A binder for this site has to cover water-repelling side chains on a set of helices while accommodating the acidic and basic groups scattered among them. The target is a USP8_dimer domain-containing protein from Panagrellus redivivus, and the binder is a nanobody. All structures and changes in binding described here are computed, and none has been measured.

Target sequence: MPLIKVCQSLDSLYNIAMAYLTEKDIEKAFGYFLRFVDAVVEQLPKHPNYSSITPEYNDKLCRRTIHAISTAEKLKTEIFKSYCS

Starting nanobody: QVQLQESGGGSVQAGGSLTLSCAASGYTKKVKFDGWFRQAPGKENEGVAAIFPGNGGITYADSVKGRFTISRDNAKDTVYLRMNSLKPEDTAIYYCASLMLDSDDNSISLYWGQGTQVTVSS

This is the structural model for those sequences.
Amino acid sequence: MPLIKVCQSLDSLYNIAMAYLTEKDIEKAFGYFLRFVDAVVEQLPKHPNYSSITPEYNDKLCRRTIHAISTAEKLKTEIFKSYCS
Amino acid sequence: QVQLQESGGGSVQAGGSLTLSCAASGYTKKVKFDGWFRQAPGKENEGVAAIFPGNGGITYADSVKGRFTISRDNAKDTVYLRMNSLKPEDTAIYYCASLMLDSDDNSISLYWGQGTQVTVSS
Repeated sequence: MPLIKVCQSLDSLYNIAMAYLTEKDIEKAFGYFLRFVDAVVEQLPKHPNYSSITPEYNDKLCRRTIHAISTAEKLKTEIFKSYCS
Repeated sequence: QVQLQESGGGSVQAGGSLTLSCAASGYTKKVKFDGWFRQAPGKENEGVAAIFPGNGGITYADSVKGRFTISRDNAKDTVYLRMNSLKPEDTAIYYCASLMLDSDDNSISLYWGQGTQVTVSS
């Protein structure tokens, strides 16, 4: 898969996670944020053309990854409370 | 299992400096991300700085660029956050986080420290 298509898929994955967050579907939002984090930190660096990513786009990915991690942790807590109440 | 322990927090005057440390113990896994997050009273958790070992990436929140430096000592499995030119708005509980790959089952796990308080008075 070409790198530009991988990047478009990453953008879509993050946007889907944000849409579920806005709709308050916390379980789906949580799942999509985790999929985004895995894709950015584990899968994307394995792409043969990874070094072609611009510094500007890499910064965007890193900022979104930080946000996804903090949001996923908040959502995990909310999901846990919903099962224990 | 893996535990993260923050240290170096405390109280300083505006313009002062602190260095936070985050030591990992039980560490047998490949690190994919090390980061510092903070939570001020009444505010949401925000990312402050992160290192991505796989691509050598380092990123900072705009509010701390030029003032904070994240670094890692691989021999000690310790991540540092050097904080200079501290402002009252930097007052928060600071948490370290690490995302690690378990090569045995290819699972990714996120670990958090307990937090350390940083207070900056004007």

Residues are numbered sequentially along each chain, without an antibody numbering scheme. Every replacement is in the nanobody, and each mutant is made from, and compared with, the best design so far.

What does K32D, in CDR1, do to the design?

Prediction: Modelled binding is much weaker. The lysine lies against target V41 and forms a salt bridge with target E42, whereas the mutant cannot be placed reliably. Aspartate probably turns that attraction into repulsion. K32 stays.

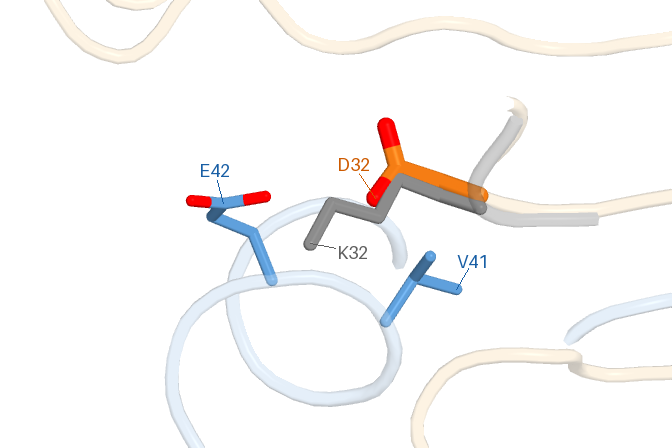
K32D beside target V41 and E42, with the old side chain gray, the new one orange and target residues blue. Throughout, dashed lines are the polar contacts of just the one model drawn; the text goes by what most predictions agree on, which may be fewer bonds.

How does I108M, in CDR3, compare?

Prediction: The rank is essentially unchanged. Isoleucine touches target D38 and E42, while methionine touches D38 and V41. Binder L99 loses target V41, and binder W112 loses target I69. Contacts seem to be rearranged without net benefit, so isoleucine remains.

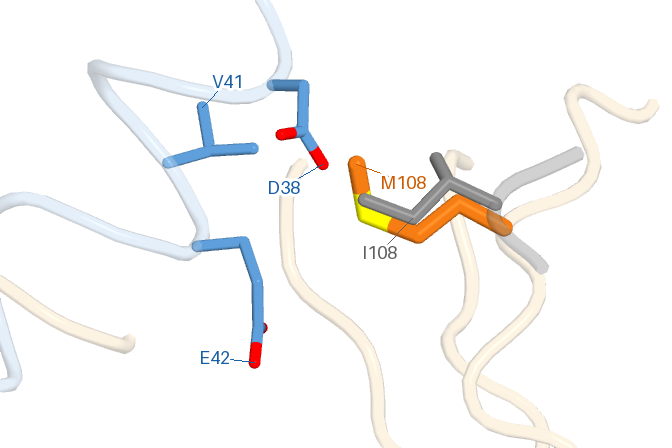
I108M with target D38, V41 and E42.

What follows from G57P in CDR2?

Prediction: The mutant ranks lower and is dropped. Glycine has no consistent target contact, and the mutant's binding geometry is uncertain, so contacts offer no explanation. Proline may restrict the loop's backbone unfavorably.

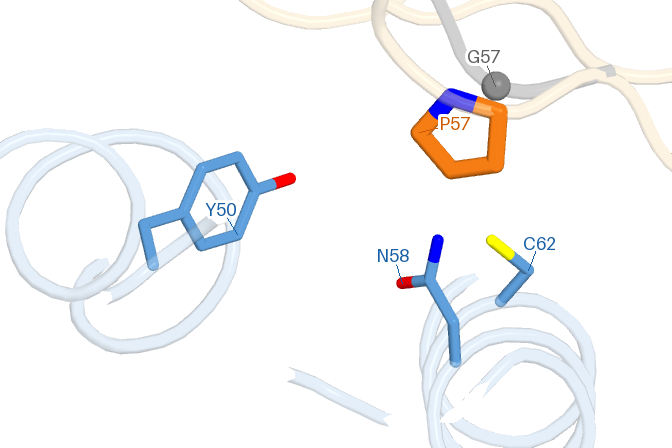
G57P near target Y50, N58 and C62.

How does F52V, also in CDR2, fare?

Prediction: By the model, it is far less likely to bind. The phenylalanine ring rests on target V41, C62 and T65, and with valine no dependable complex emerges. The smaller side chain presumably cannot span this patch. F52 is retained.

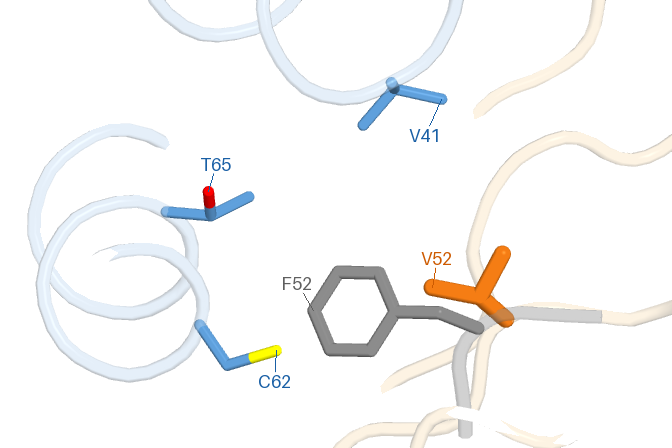
F52V with target V41, C62 and T65.

What is the effect of N55L in the same loop?

Prediction: Computed binding is much stronger. Asparagine touches and hydrogen-bonds to target Y50. Leucine still touches Y50, hydrogen-bonds to it through the backbone, and also reaches target P45. Elsewhere, binder F52 gains target I66, and binder L99 gains target I69. A nonpolar side chain likely suits the proline and tyrosine rings better than an amide does. N55L is carried forward.

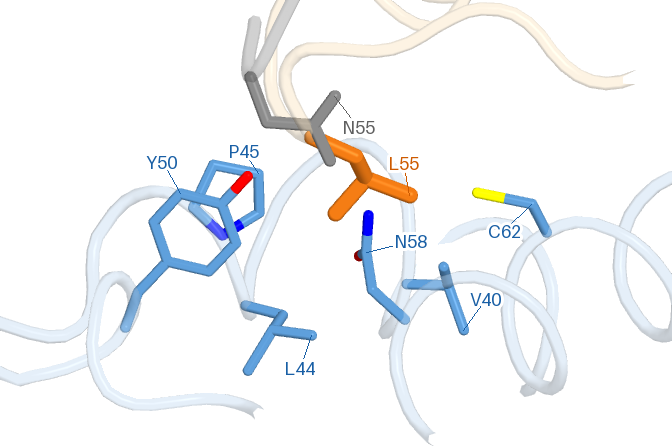
N55L among target residues including L44, P45 and Y50.

Next door in CDR2, what does G54I do?

Prediction: It ranks far lower, so glycine stays. The glycine backbone hydrogen-bonds to target Y50, but the mutant has no trustworthy placement. A branched side chain may crowd this spot or distort the loop.

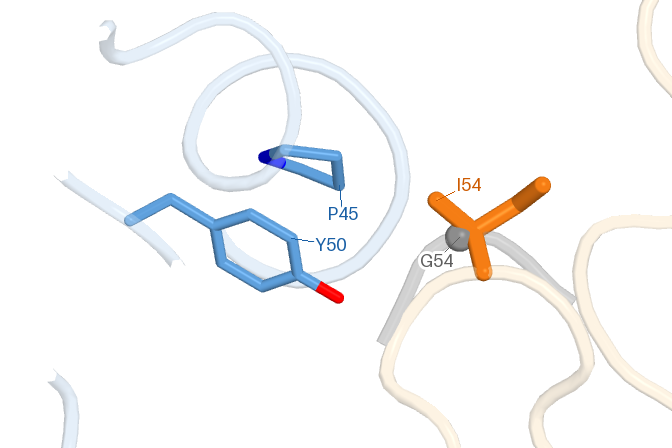
G54I beside target P45 and Y50.

What happens when F52Y adds a hydroxyl to the CDR2 ring?

Prediction: Expected binding weakens sharply, and the replacement is discarded. Phenylalanine now contacts target V41, C62, T65 and I66, while tyrosine leaves the complex unresolved. This largely nonpolar patch may offer the hydroxyl neither room nor a suitable partner.

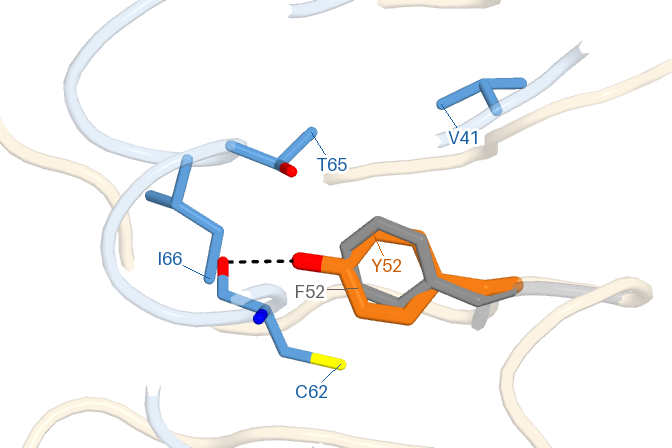
F52Y with target V41, C62, T65 and I66.

How do G57K in CDR2 and L101K in CDR3 perform together?

Prediction: The mutant ranks higher. Where glycine had no lasting contact, K57 meets target C62 and forms a salt bridge with target D59. K101 keeps leucine's contact with target E42 and adds a salt bridge to it, despite the like charge of target K46 nearby. Binder F33 gains target I66, while binder T59 loses target C62. Charge pairing plausibly helps, though neither lysine can be credited alone. Both are carried forward.

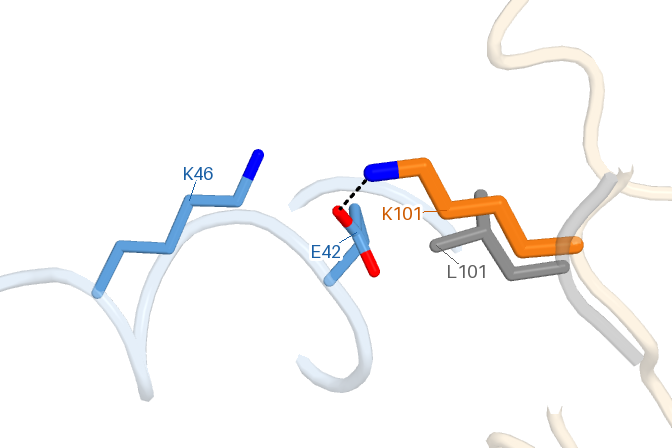
L101K with target E42 and K46.

Does K32R, in CDR1, make a difference?

Prediction: Modelled binding is about the same. Arginine preserves the contact with target V41 and the salt bridge with E42, and also lies against E42. Binder D62 loses its salt bridge to target R63. Either positive side chain appears to serve, and lysine is kept.

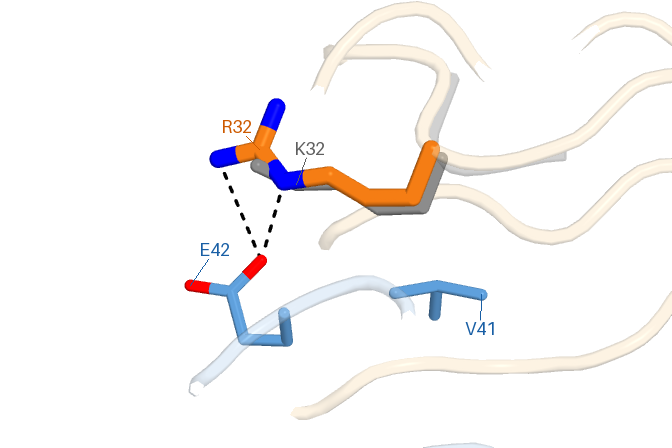
K32R beside target V41 and E42.

What comes of pairing L55F with K57Y in CDR2?

Prediction: The model finds this mutant less likely to bind. Leucine at this stage touches target L44, P45 and Y50, and phenylalanine adds V40 and C62. Tyrosine keeps target C62 but trades the salt bridge with D59 for a hydrogen bond, and binder T59 loses target I66. Lost charge pairing or excess bulk could be responsible. Neither replacement is adopted.

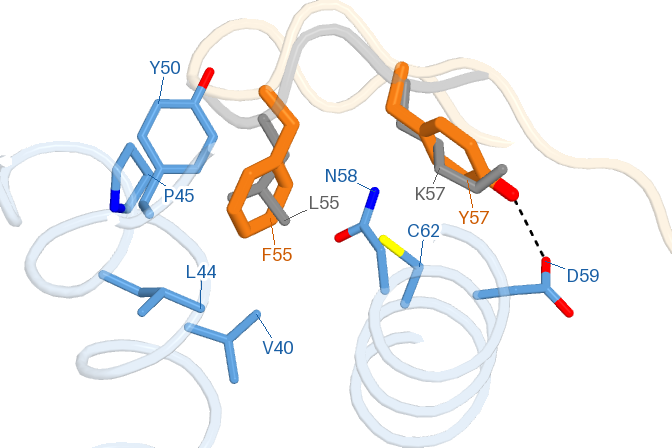
L55F and K57Y among target residues including P45, Y50, D59 and C62.

Where does L110Y, in CDR3, rank?

Prediction: It ranks higher. Leucine touches target I69, whereas tyrosine also extends to L34 and V37. Binder W112 gains target S70, and binder I108 loses target E42. The larger ring probably helps by covering more nonpolar surface. L110Y joins the best design so far.

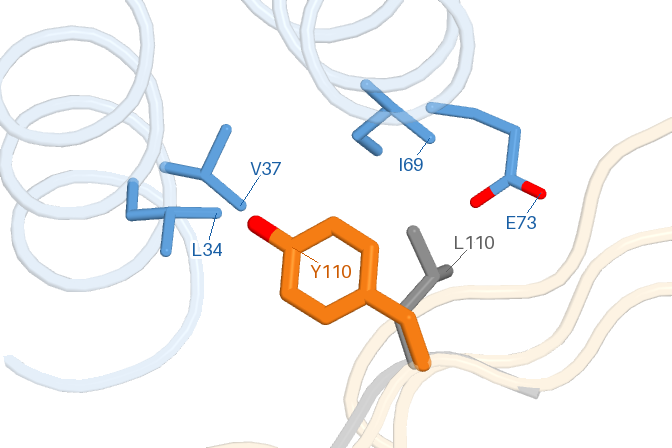
L110Y with target L34, V37, I69 and E73.

What does L99I change by moving a side-chain branch in CDR3?

Prediction: The rank holds roughly level. Both isomers contact target I69. Binder I108 loses target D38 and binder Y110 loses target I69, with no evident net cost. Leucine remains.

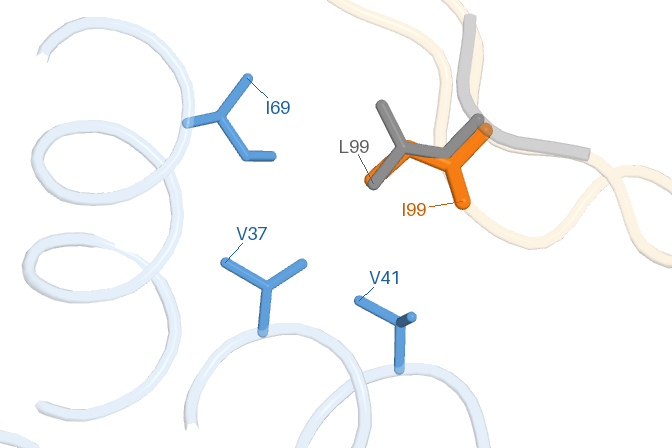
L99I near target V37, V41 and I69.

How does the design respond to F52N in CDR2?

Prediction: Computed binding is far weaker, and F52 stays. The ring's contacts with target V41, C62, T65 and I66 give way to an uncertain arrangement. A small polar amide is probably a poor substitute for a broad hydrophobic face.

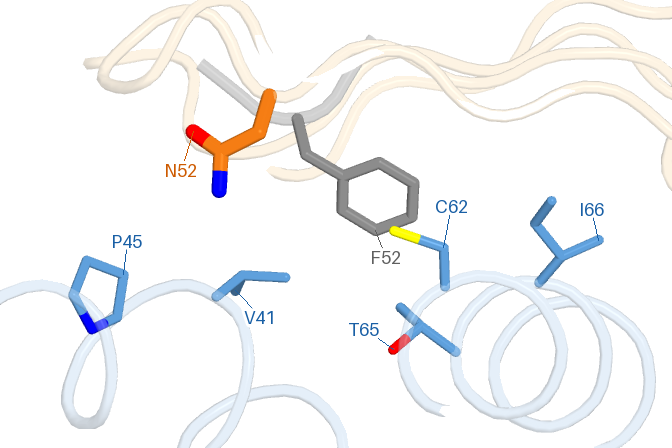
F52N among target V41, P45, C62, T65 and I66.

What if F52Y in CDR2 is combined with I108Y in CDR3?

Prediction: The pair ranks much lower and is set aside. Beforehand, F52 covers its patch around target C62, and I108 touches target D38. Afterward, neither tyrosine can be located with confidence. F52Y was very costly alone and may account for this result, leaving the effect of I108Y unknown.

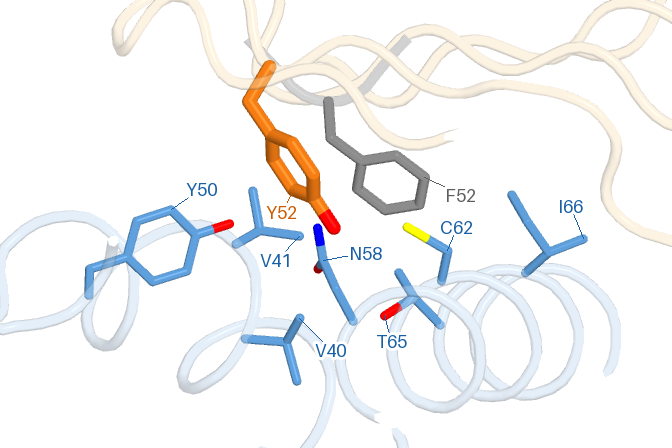
F52Y among target residues including V41, C62, T65 and I66.

What do K29D in CDR1 and S107E in CDR3 do together?

Prediction: The mutant is about as likely to bind, by the model. Neither position steadily touches the target before or after, which may explain why the new charges matter little. Binder Y110 does lose target V37. The pair is not kept.

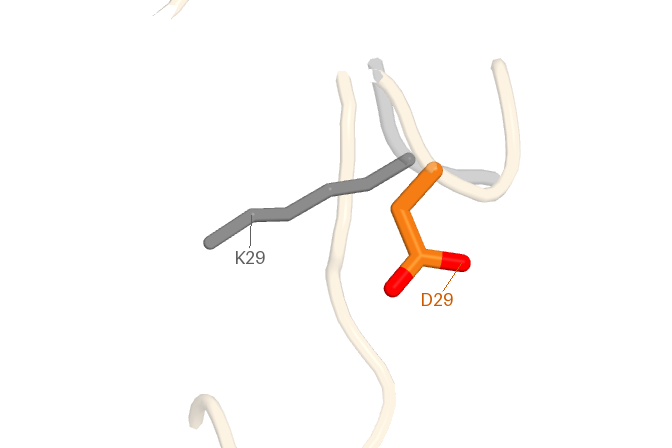
K29D, with no target residue close enough to be drawn.

How does F52R, which puts a positive charge in CDR2, turn out?

Prediction: It falls far down the ranking and is rejected. Phenylalanine sits against target V41, C62, T65 and I66, but arginine yields no convincing complex. Those target residues are all uncharged, so burying a charge among them is likely expensive.

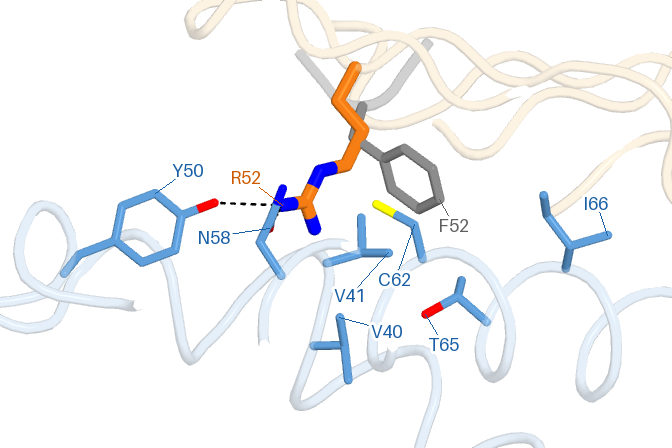
F52R among target residues including V41, C62, T65 and I66.

What results from G54E in CDR2 together with L99R in CDR3?

Prediction: Expected binding is much weaker. Glycine only grazes target P45 and Y50, while glutamate rests against P45. Arginine exchanges leucine's contact with target I69 for a salt bridge with target D38. Binder K32, F33 and K57 lose target V41, I66 and N58, respectively. Disturbed packing may outweigh the new bridge, but the replacements cannot be judged separately. Neither is retained.

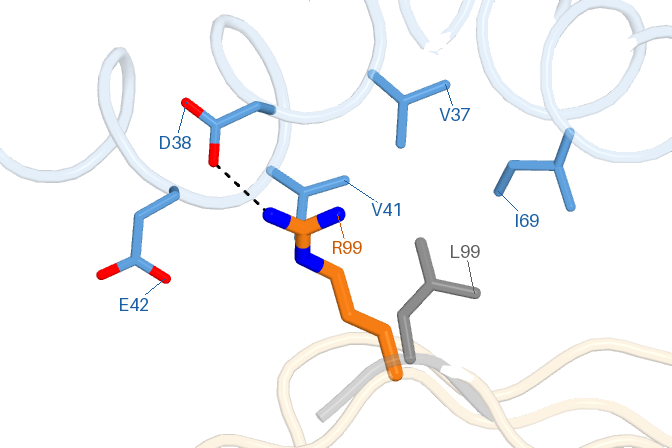
L99R with target V37, D38, V41, E42 and I69.

The best design overall carries N55L, G57K, L101K and L110Y. It ranks far above the start, and its interface is predicted with confidence.

Final nanobody: QVQLQESGGGSVQAGGSLTLSCAASGYTKKVKFDGWFRQAPGKENEGVAAIFPGLGKITYADSVKGRFTISRDNAKDTVYLRMNSLKPEDTAIYYCASLMKDSDDNSISYYWGQGTQVTVSS

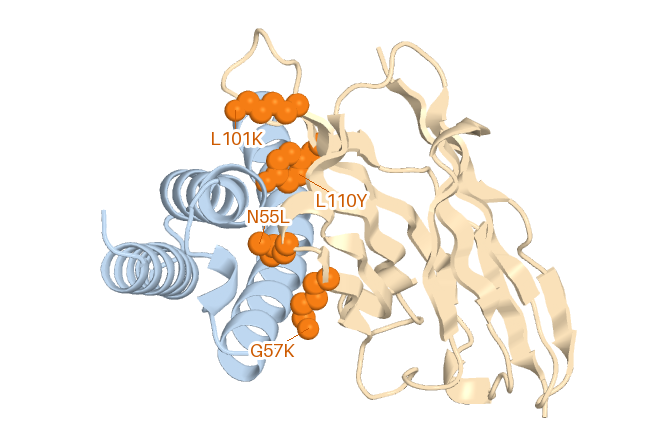
The whole final complex, with the target pale blue, the binder pale orange and side chains that differ from the start as orange spheres.

Against this target, the predictions favor a hydrophobic center flanked by matched charges. They call for phenylalanine at binder position 52, against target V41, C62, T65 and I66. They also favor leucine at 55, against target L44, P45 and Y50, and tyrosine at 110, against target L34, V37 and I69. Leucine or isoleucine serves at binder position 99. Binder F33, F37 and W112 cover the surface around target I69, although no mutant tests them.

Around that center, the predictions favor lysine or arginine at binder position 32, facing target E42, and lysines at 57 and 101, introduced together, facing target D59 and E42. They argue against smaller, more polar or charged side chains at binder position 52, an acid at 32, proline at 57 and, on thinner evidence, giving up glycine at 54. An extra contact or salt bridge does not ensure stronger predicted binding, particularly when existing interactions are lost along the way.